Designing a minibinder against a guanylate kinase-like domain

The site on this guanylate kinase-like domain-containing protein, from an Acidimicrobiaceae bacterium, poses a problem of mixed chemistry. Much of it is loop, where methionine, leucine and proline lie among charged side chains and exposed backbone. A binder has to cover the greasy parts without stranding the polar groups beside them. All structures and outcomes here are computational predictions, and none comes from an assay.

Target sequence: MIIVISGPGGAGKGTIVRELCEQDSKVTVSRSWTTREPRVDDKDDSYFFVDDATFNKHKDNGGFIECNDFLGSMYGTPMPDSNDERDLILEIDVSGGRQINEKLPEAILIFIDVEDPELRRRLSERGDKSSEIDKRLLEAERERKEAKELNYQIILNNDLVKATKAVNEIICKARL

Starting binder, 77 residues: QNYDEDDIDEDIDEEDLRRARREFRRAWREYLRAFHIVENGGTPEDAEASRRAYEYMLRVARYLRRARRLLRERRQQ

The predicted pose of the binder on its target:
Amino acid sequence: MIIVISGPGGAGKGTIVRELCEQDSKVTVSRSWTTREPRVDDKDDSYFFVDDATFNKHKDNGGFIECNDFLGSMYGTPMPDSNDERDLILEIDVSGGRQINEKLPEAILIFIDVEDPELRRRLSERGDKSSEIDKRLLEAERERKEAKELNYQIILNNDLVKATKAVNEIICKARL
Amino acid sequence: QNYDEDDIDEDIDEEDLRRARREFRRAWREYLRAFHIVENGGTPEDAEASRRAYEYMLRVARYLRRARRLLRERRQQ
């Protein structure tokens, strides 16, 4: 089963996904390909960092179930392993979720959200500048509108434990 | 059964929807298998089979999406 996890930057979707994979051995997460440069704060297993030529060759061979361009870099989800029976989480944006929804109508679409006052507070505590926070809040609103159009299941992450449990319940119900 | 969205019966019911969902899962698994055969050194015939499996999967996906929409709209009446 395919599960898409989307949500604005700062909403905590990465932490929720990590917790789900630790709690449930029947769940795994896809590792996306990207052409952007690695950063110091990237986790070792966050992405496969590849050059443009490698990315485009794989794309031309049909190797990505979804891909898009963001700020001059390419991002793609590799085709799932046909021998892995685990439920696969795709931690991708709503644009990628739209592509998944069109190709895989049985995929579960979950949007991890945080209300603007709380999102602003979290980004401010992280040290982001006010102008950057304003841009992220605008982007978050754009994503929320698209997620509603795509009938994403919306989960408010006011409490990590409760949000993780809510996502797990959705996954477990879909298994039946 | 013909899984073309342009030929869908507007009187589609829950059993028809369940049948379409099962067919989509079958089509998805067939496409994954066909894709990985090509990735592991397939022939031109394997590549054509993969393309046909992909196109069929997308056809069933469109049918399934329309079937779900029709059933949802009828329940709201």

The binder approaches with two helices. Helix 1 runs from the target's E106, past L104 and M79, to G62 and G63, while helix 2 lies along the target's E102 to E106. Each round makes swaps in the reference, the best binder so far, and is judged against it.

If R25K, F35M and A61P are made, the binder is predicted to bind much worse. In the reference, R25 forms a salt bridge with the target's E106, F35 covers its G62, G63 and M79, and A61 rests on its P105. The variant has no reliable placement. Proline may disrupt helix 2, though the three effects cannot be separated, and the starting design remains the reference.

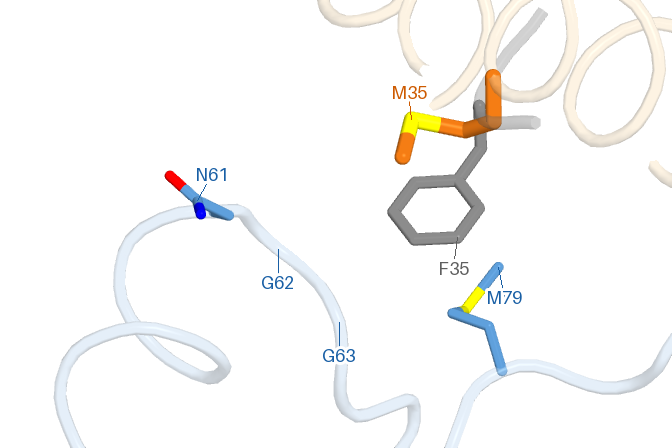
F35M near the target's N61, G62, G63 and M79, with the variant laid onto the earlier pose, the old side chain gray, the new one orange and target residues blue. Only one of the repeated predictions is pictured each time, with dashes for its possible hydrogen bonds; some don't hold up in repeat predictions, and the text doesn't count them.

The pair F24H and L32Y is likely beneficial for binding. F24 lies against the target's L104 and P105; histidine keeps L104 and hydrogen-bonds to the K103 backbone. L32 touches only the target's S82, whereas tyrosine also spreads over M79 and D81. Rings with polar groups plausibly suit this mixed surface, although the binder's H36, R65 and R68 each lose a backbone hydrogen bond. Both swaps carry forward and share the credit.

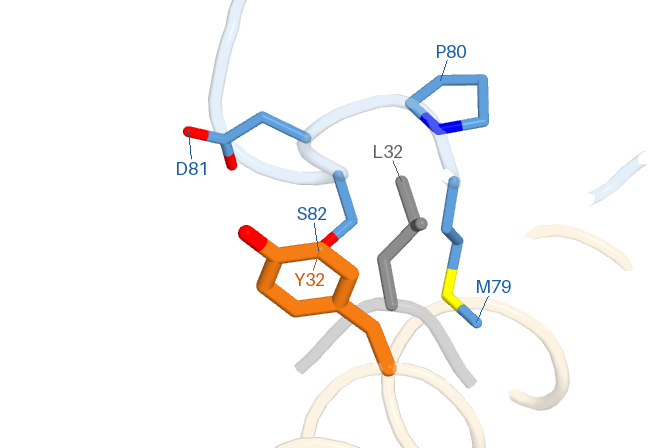
L32Y beside the target's M79, P80, D81 and S82.

Next come Y31I and L64R, and predicted binding worsens sharply. Y31 covers the target's M79 and hydrogen-bonds to its G62 backbone, while L64 sits against its P105 and E106. Isoleucine has no hydroxyl, and arginine brings charge to a nonpolar contact. With no convincing model of the complex, neither can be singled out, and both are dropped.

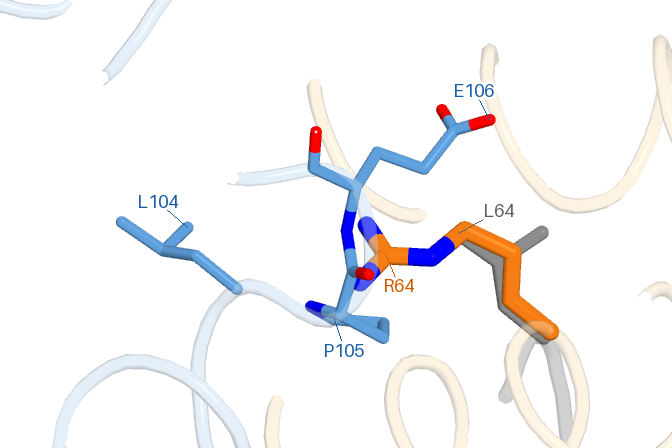
L64R near the target's L104, P105 and E106, with the variant laid onto the earlier pose.

Predicted binding after E39P is greatly reduced. The binder's glutamate hydrogen-bonds to the target's H58 and N61. Proline only grazes N61, and the binder's F35 loses that residue too. Besides removing the polar contacts, proline may distort this end of helix 1. The reference stands.

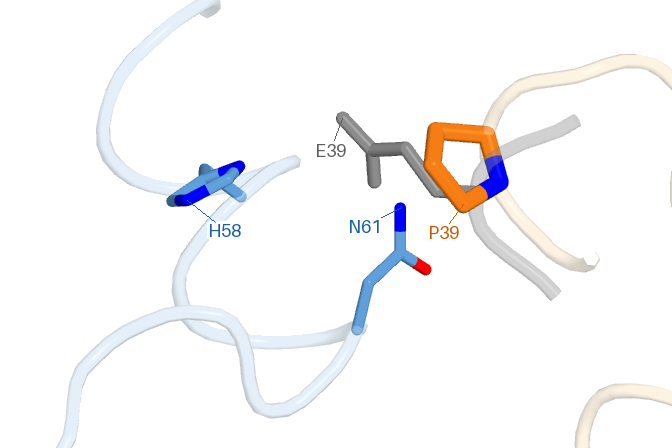
E39P beside the target's H58 and N61.

Binding after L64E is expected to be far worse than that of the reference. Leucine offers a nonpolar face to the target's P105 and the stem of E106, and with glutamate no credible complex emerges. Losing that greasy contact is the likely cost, perhaps compounded by placing one acid beside another. Leucine stays.

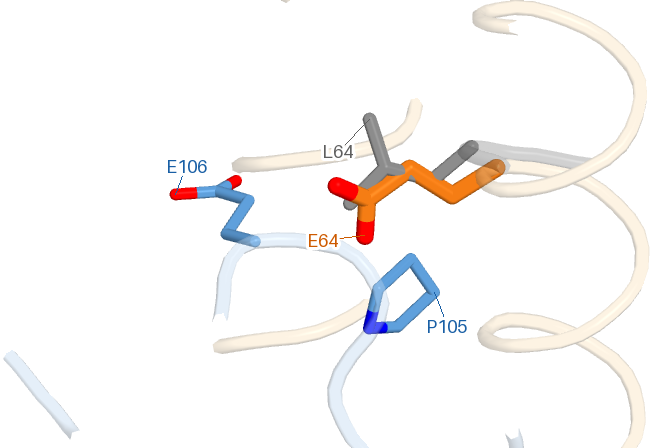
L64E beside the target's P105 and E106.

In this binder, E39L, L58M and A61K together greatly reduce predicted binding. Leucine cannot make E39's hydrogen bonds. The binder's L58 and A61 both lean on the target's K103, with A61 also against P105, so a lysine at 61 could bring crowding and charge repulsion. That is conjecture, since the variant finds no dependable pose, and the set is discarded.

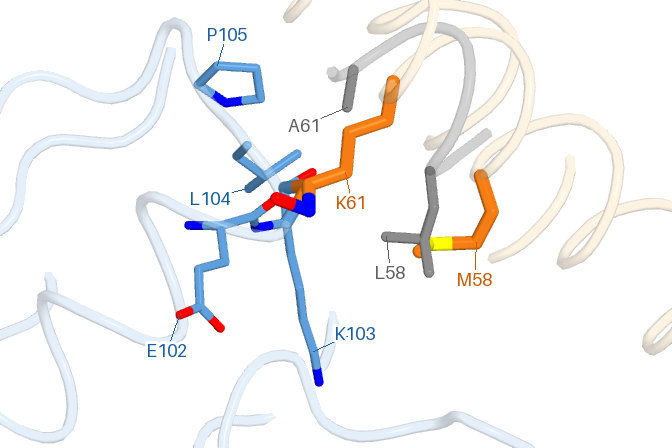
A61K and L58M beside the target's E102, K103, L104 and P105.

If V38R and L64H are made, binding is predicted to be much weaker. V38 makes a compact contact with the target's N61, and L64 covers its P105 and E106. Both replacements are more polar, and the binder's placement becomes uncertain. This fits a need for nonpolar packing at 64, though V38R may contribute. Neither is kept.

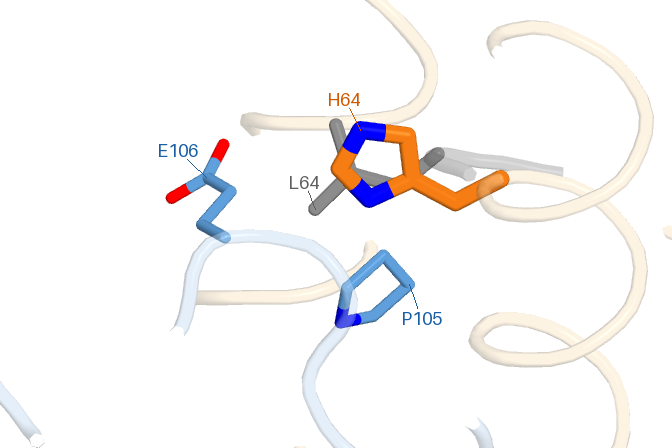
L64H beside the target's P105 and E106.

F35L is likely beneficial relative to the reference. Phenylalanine touches the target's H58, N61, G62 and G63; leucine gives up H58 and gains M79. The binder's W28 shifts from the target's I65 and M79 to I2 and hydrogen-bonds to the P80 backbone, while H24 picks up P105. The smaller hydrophobe may let helix 1 settle differently. This variant becomes the reference.

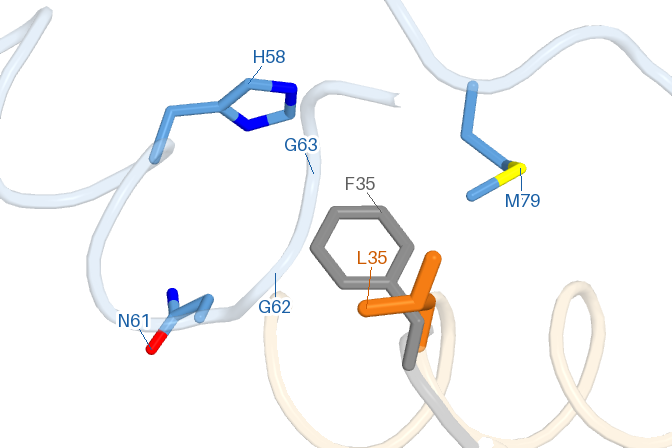
F35L beside the target's H58, N61, G62, G63 and M79.

With R25L, R29K and R65E, predicted binding worsens greatly. R25 now hydrogen-bonds to the target's S82 backbone, R29 lies along its S82 and N83, and R65 rests on its P105. The swaps remove a donor, shorten a side chain and put an acid near an already acidic loop. No trustworthy pose remains to show which matters, and the arginines stay.

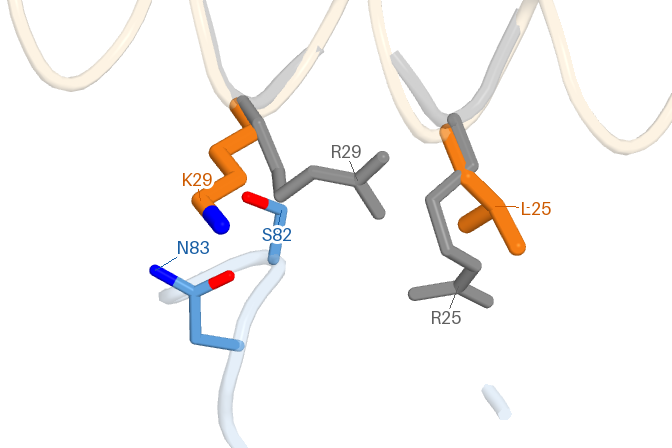
R29K and R25L near the target's S82 and N83, with the variant laid onto the earlier pose.

Modelled binding after Y32F, E39A and L58W is sharply reduced. Y32 loses its hydroxyl by the target's M79, P80 and D81, alanine cannot make E39's hydrogen bond to the target's H58, and tryptophan adds bulk where leucine meets the target's K103. The complex is too uncertain to assign blame, and the reference is unchanged.

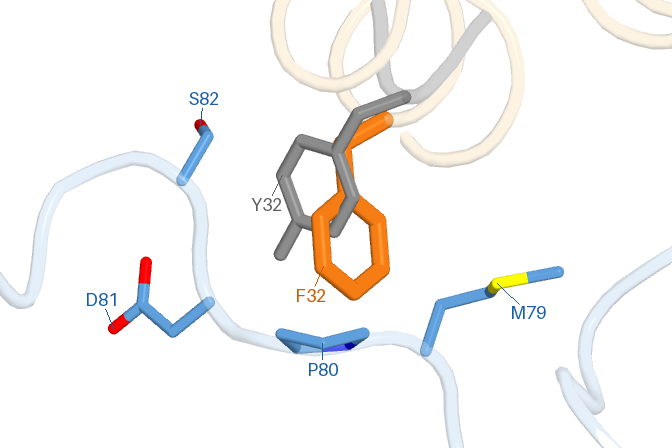
Y32F beside the target's M79, P80, D81 and S82.

Binding after R68N is predicted to be far worse than that of the reference. Arginine lies along the target's E106, forms a salt bridge with it and hydrogen-bonds to the P105 backbone. Asparagine manages only a hydrogen bond to E106, and the binder's H24 and R29 lose contacts too. A short polar side chain probably covers too little of this loop, so the swap is dropped.

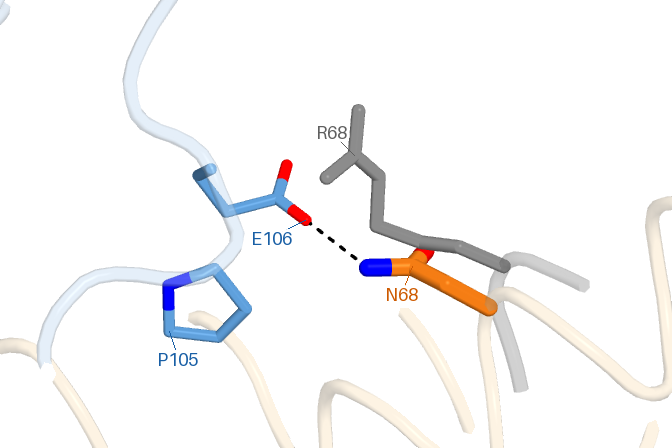
R68N beside the target's P105 and E106.

In this binder, L64Q with R65L greatly reduces computed binding. Glutamine still touches the target's P105 and trades packing on E106 for a hydrogen bond, while L65 keeps P105 and adds E102. The binder's R68, however, loses its packing and salt bridge with E106. A polar residue at 64 may compete with it, though R65L could share the blame. Neither carries forward.

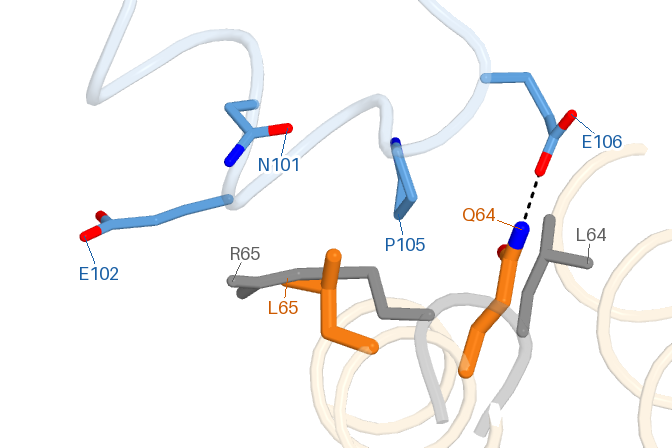
R65L and L64Q beside the target's N101, E102, P105 and E106.

If R25Y is made, the binder is expected to bind far worse. Arginine donates a hydrogen bond to the target's S82 backbone, and the tyrosine variant cannot be placed with confidence. A rigid, neutral ring probably cannot stand in for a long, flexible, charged donor here. R25 is retained.

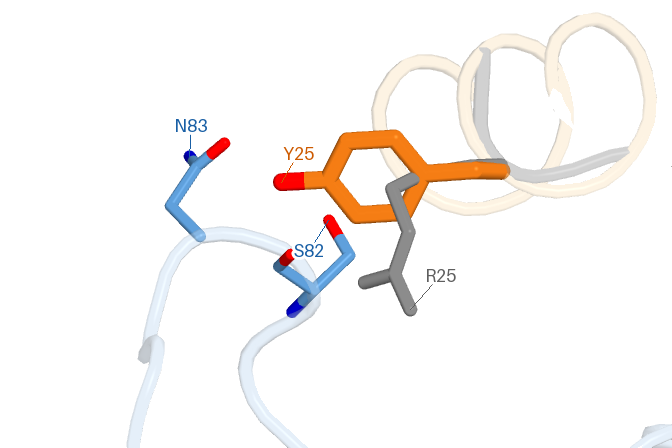
R25Y near the target's S82 and N83, with the variant laid onto the earlier pose.

Y31A together with R68M is likely beneficial for binding. Alanine gives up Y31's contacts with the target's G62 and M79, but the binder's Y54 now touches M79 and hydrogen-bonds to the target's F64 backbone, perhaps using the vacated space. Methionine replaces R68's salt bridge and hydrogen bond with packing on the target's P105 and E106, suggesting that length and coverage matter more than charge there. Neither swap is tested alone, and both enter the reference.

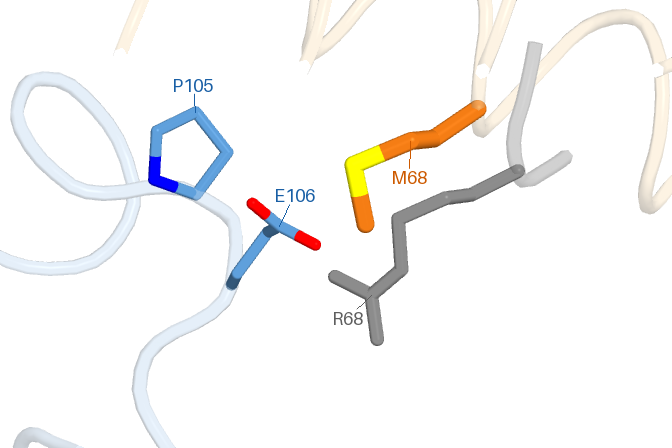
R68M beside the target's P105 and E106.

Next is R69Q, and predicted binding holds about level. Neither side chain makes lasting contact with the target, which probably explains the tolerance. The binder's R25 loses its bond to the target's S82, and L35 its contact with N61, without evident cost. The reference keeps R69.

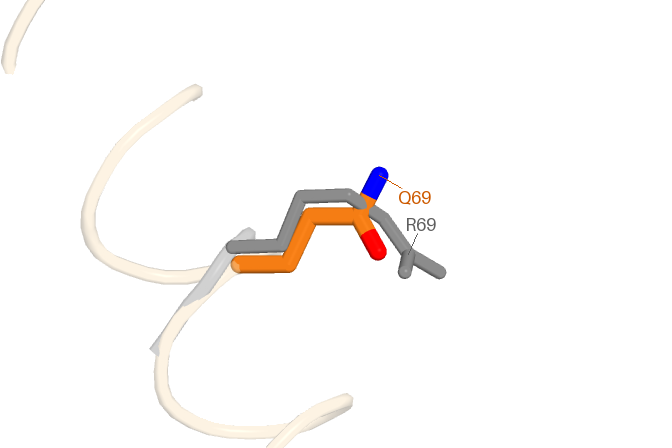
R69Q, with no target residue close enough to be drawn.

Predicted binding after Y32N and L35R is greatly reduced. Tyrosine spans the target's M79, P80 and D81, whereas asparagine only brushes M79. Arginine at 35 touches the target's G62 and M79 but loses leucine's contacts with H58, N61 and G63. The binder's R25 and W28 also lose their backbone hydrogen bonds. Thinner nonpolar cover around M79 is a plausible cause, and both swaps are dropped.

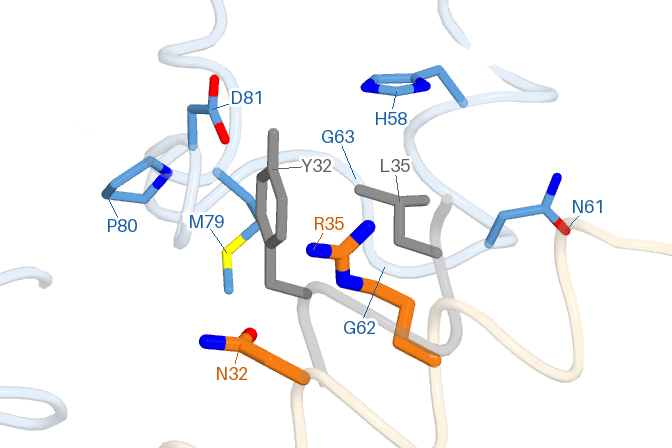
L35R and Y32N beside the target's H58, N61, G62, G63, M79, P80 and D81.

Binding after R21K, W28Y and L35F is predicted to be better than that of the reference. K21 still lies against the target's E106, but the salt bridge passes to R25. Y28 keeps tryptophan's contacts with the target's P80, S82 and L104, including the backbone hydrogen bond, and exchanges I2 for M79. F35 adds the target's G62, and Y32 gains a hydrogen bond to D81, while E39 loses its bond to H58. Since leucine is favored at 35 in an earlier round, the best size there may depend on its neighbors, or the other swaps may carry the gain. All three are kept.

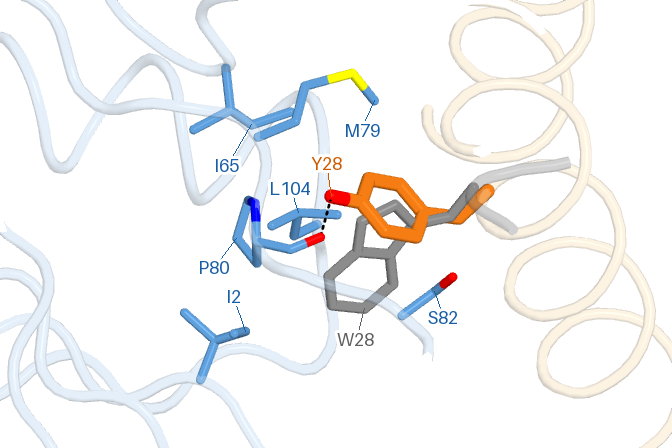
W28Y beside the target's I2, I65, M79, P80, S82 and L104.

This variant is the best overall, with a confidently modelled interface and predicted binding far better than the start. Its net changes are R21K, F24H, W28Y, Y31A, L32Y and R68M.

Final binder: QNYDEDDIDEDIDEEDLRRAKREHRRAYREAYRAFHIVENGGTPEDAEASRRAYEYMLRVARYLRRAMRLLRERRQQ

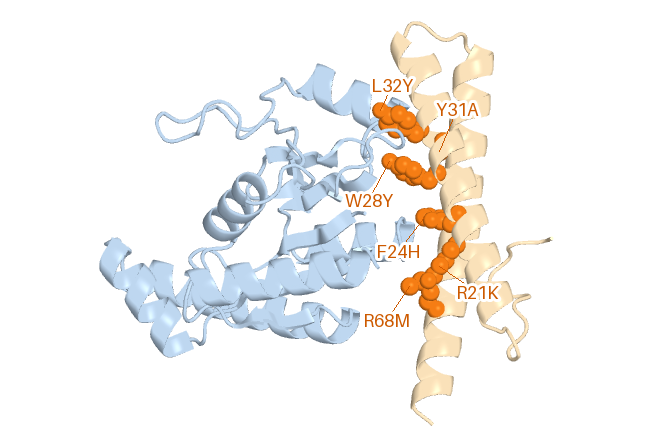
The final complex, with the target pale blue, the binder pale orange and side chains that differ from the start as orange spheres.

The predictions favor a binder that covers two patches. Around the target's M79 to S82, they favor rings with polar groups at binder positions 28 and 32, able to pack while bonding to the P80 backbone and D81. Phenylalanine or leucine at 35 extends that cover to the target's N61 to G63, and position 31 can be small, at least alongside M68. Around the target's K103 to E106, they favor histidine at 24, arginine at 25, and nonpolar cover from the binder's L58, A61, L64 and M68, joined by the stem of R65.

The predictions disfavor polar or charged residues at binder position 64, a short polar residue at 68, tyrosine at 25 and proline at 39. Proline or lysine at 61, and asparagine at 32 with arginine at 35, are also suspect, though seen only in combination. Across these rounds, a new hydrogen bond to the target's E106 does not rescue a design, while broad, close packing with polar groups at its edges tends to be favored.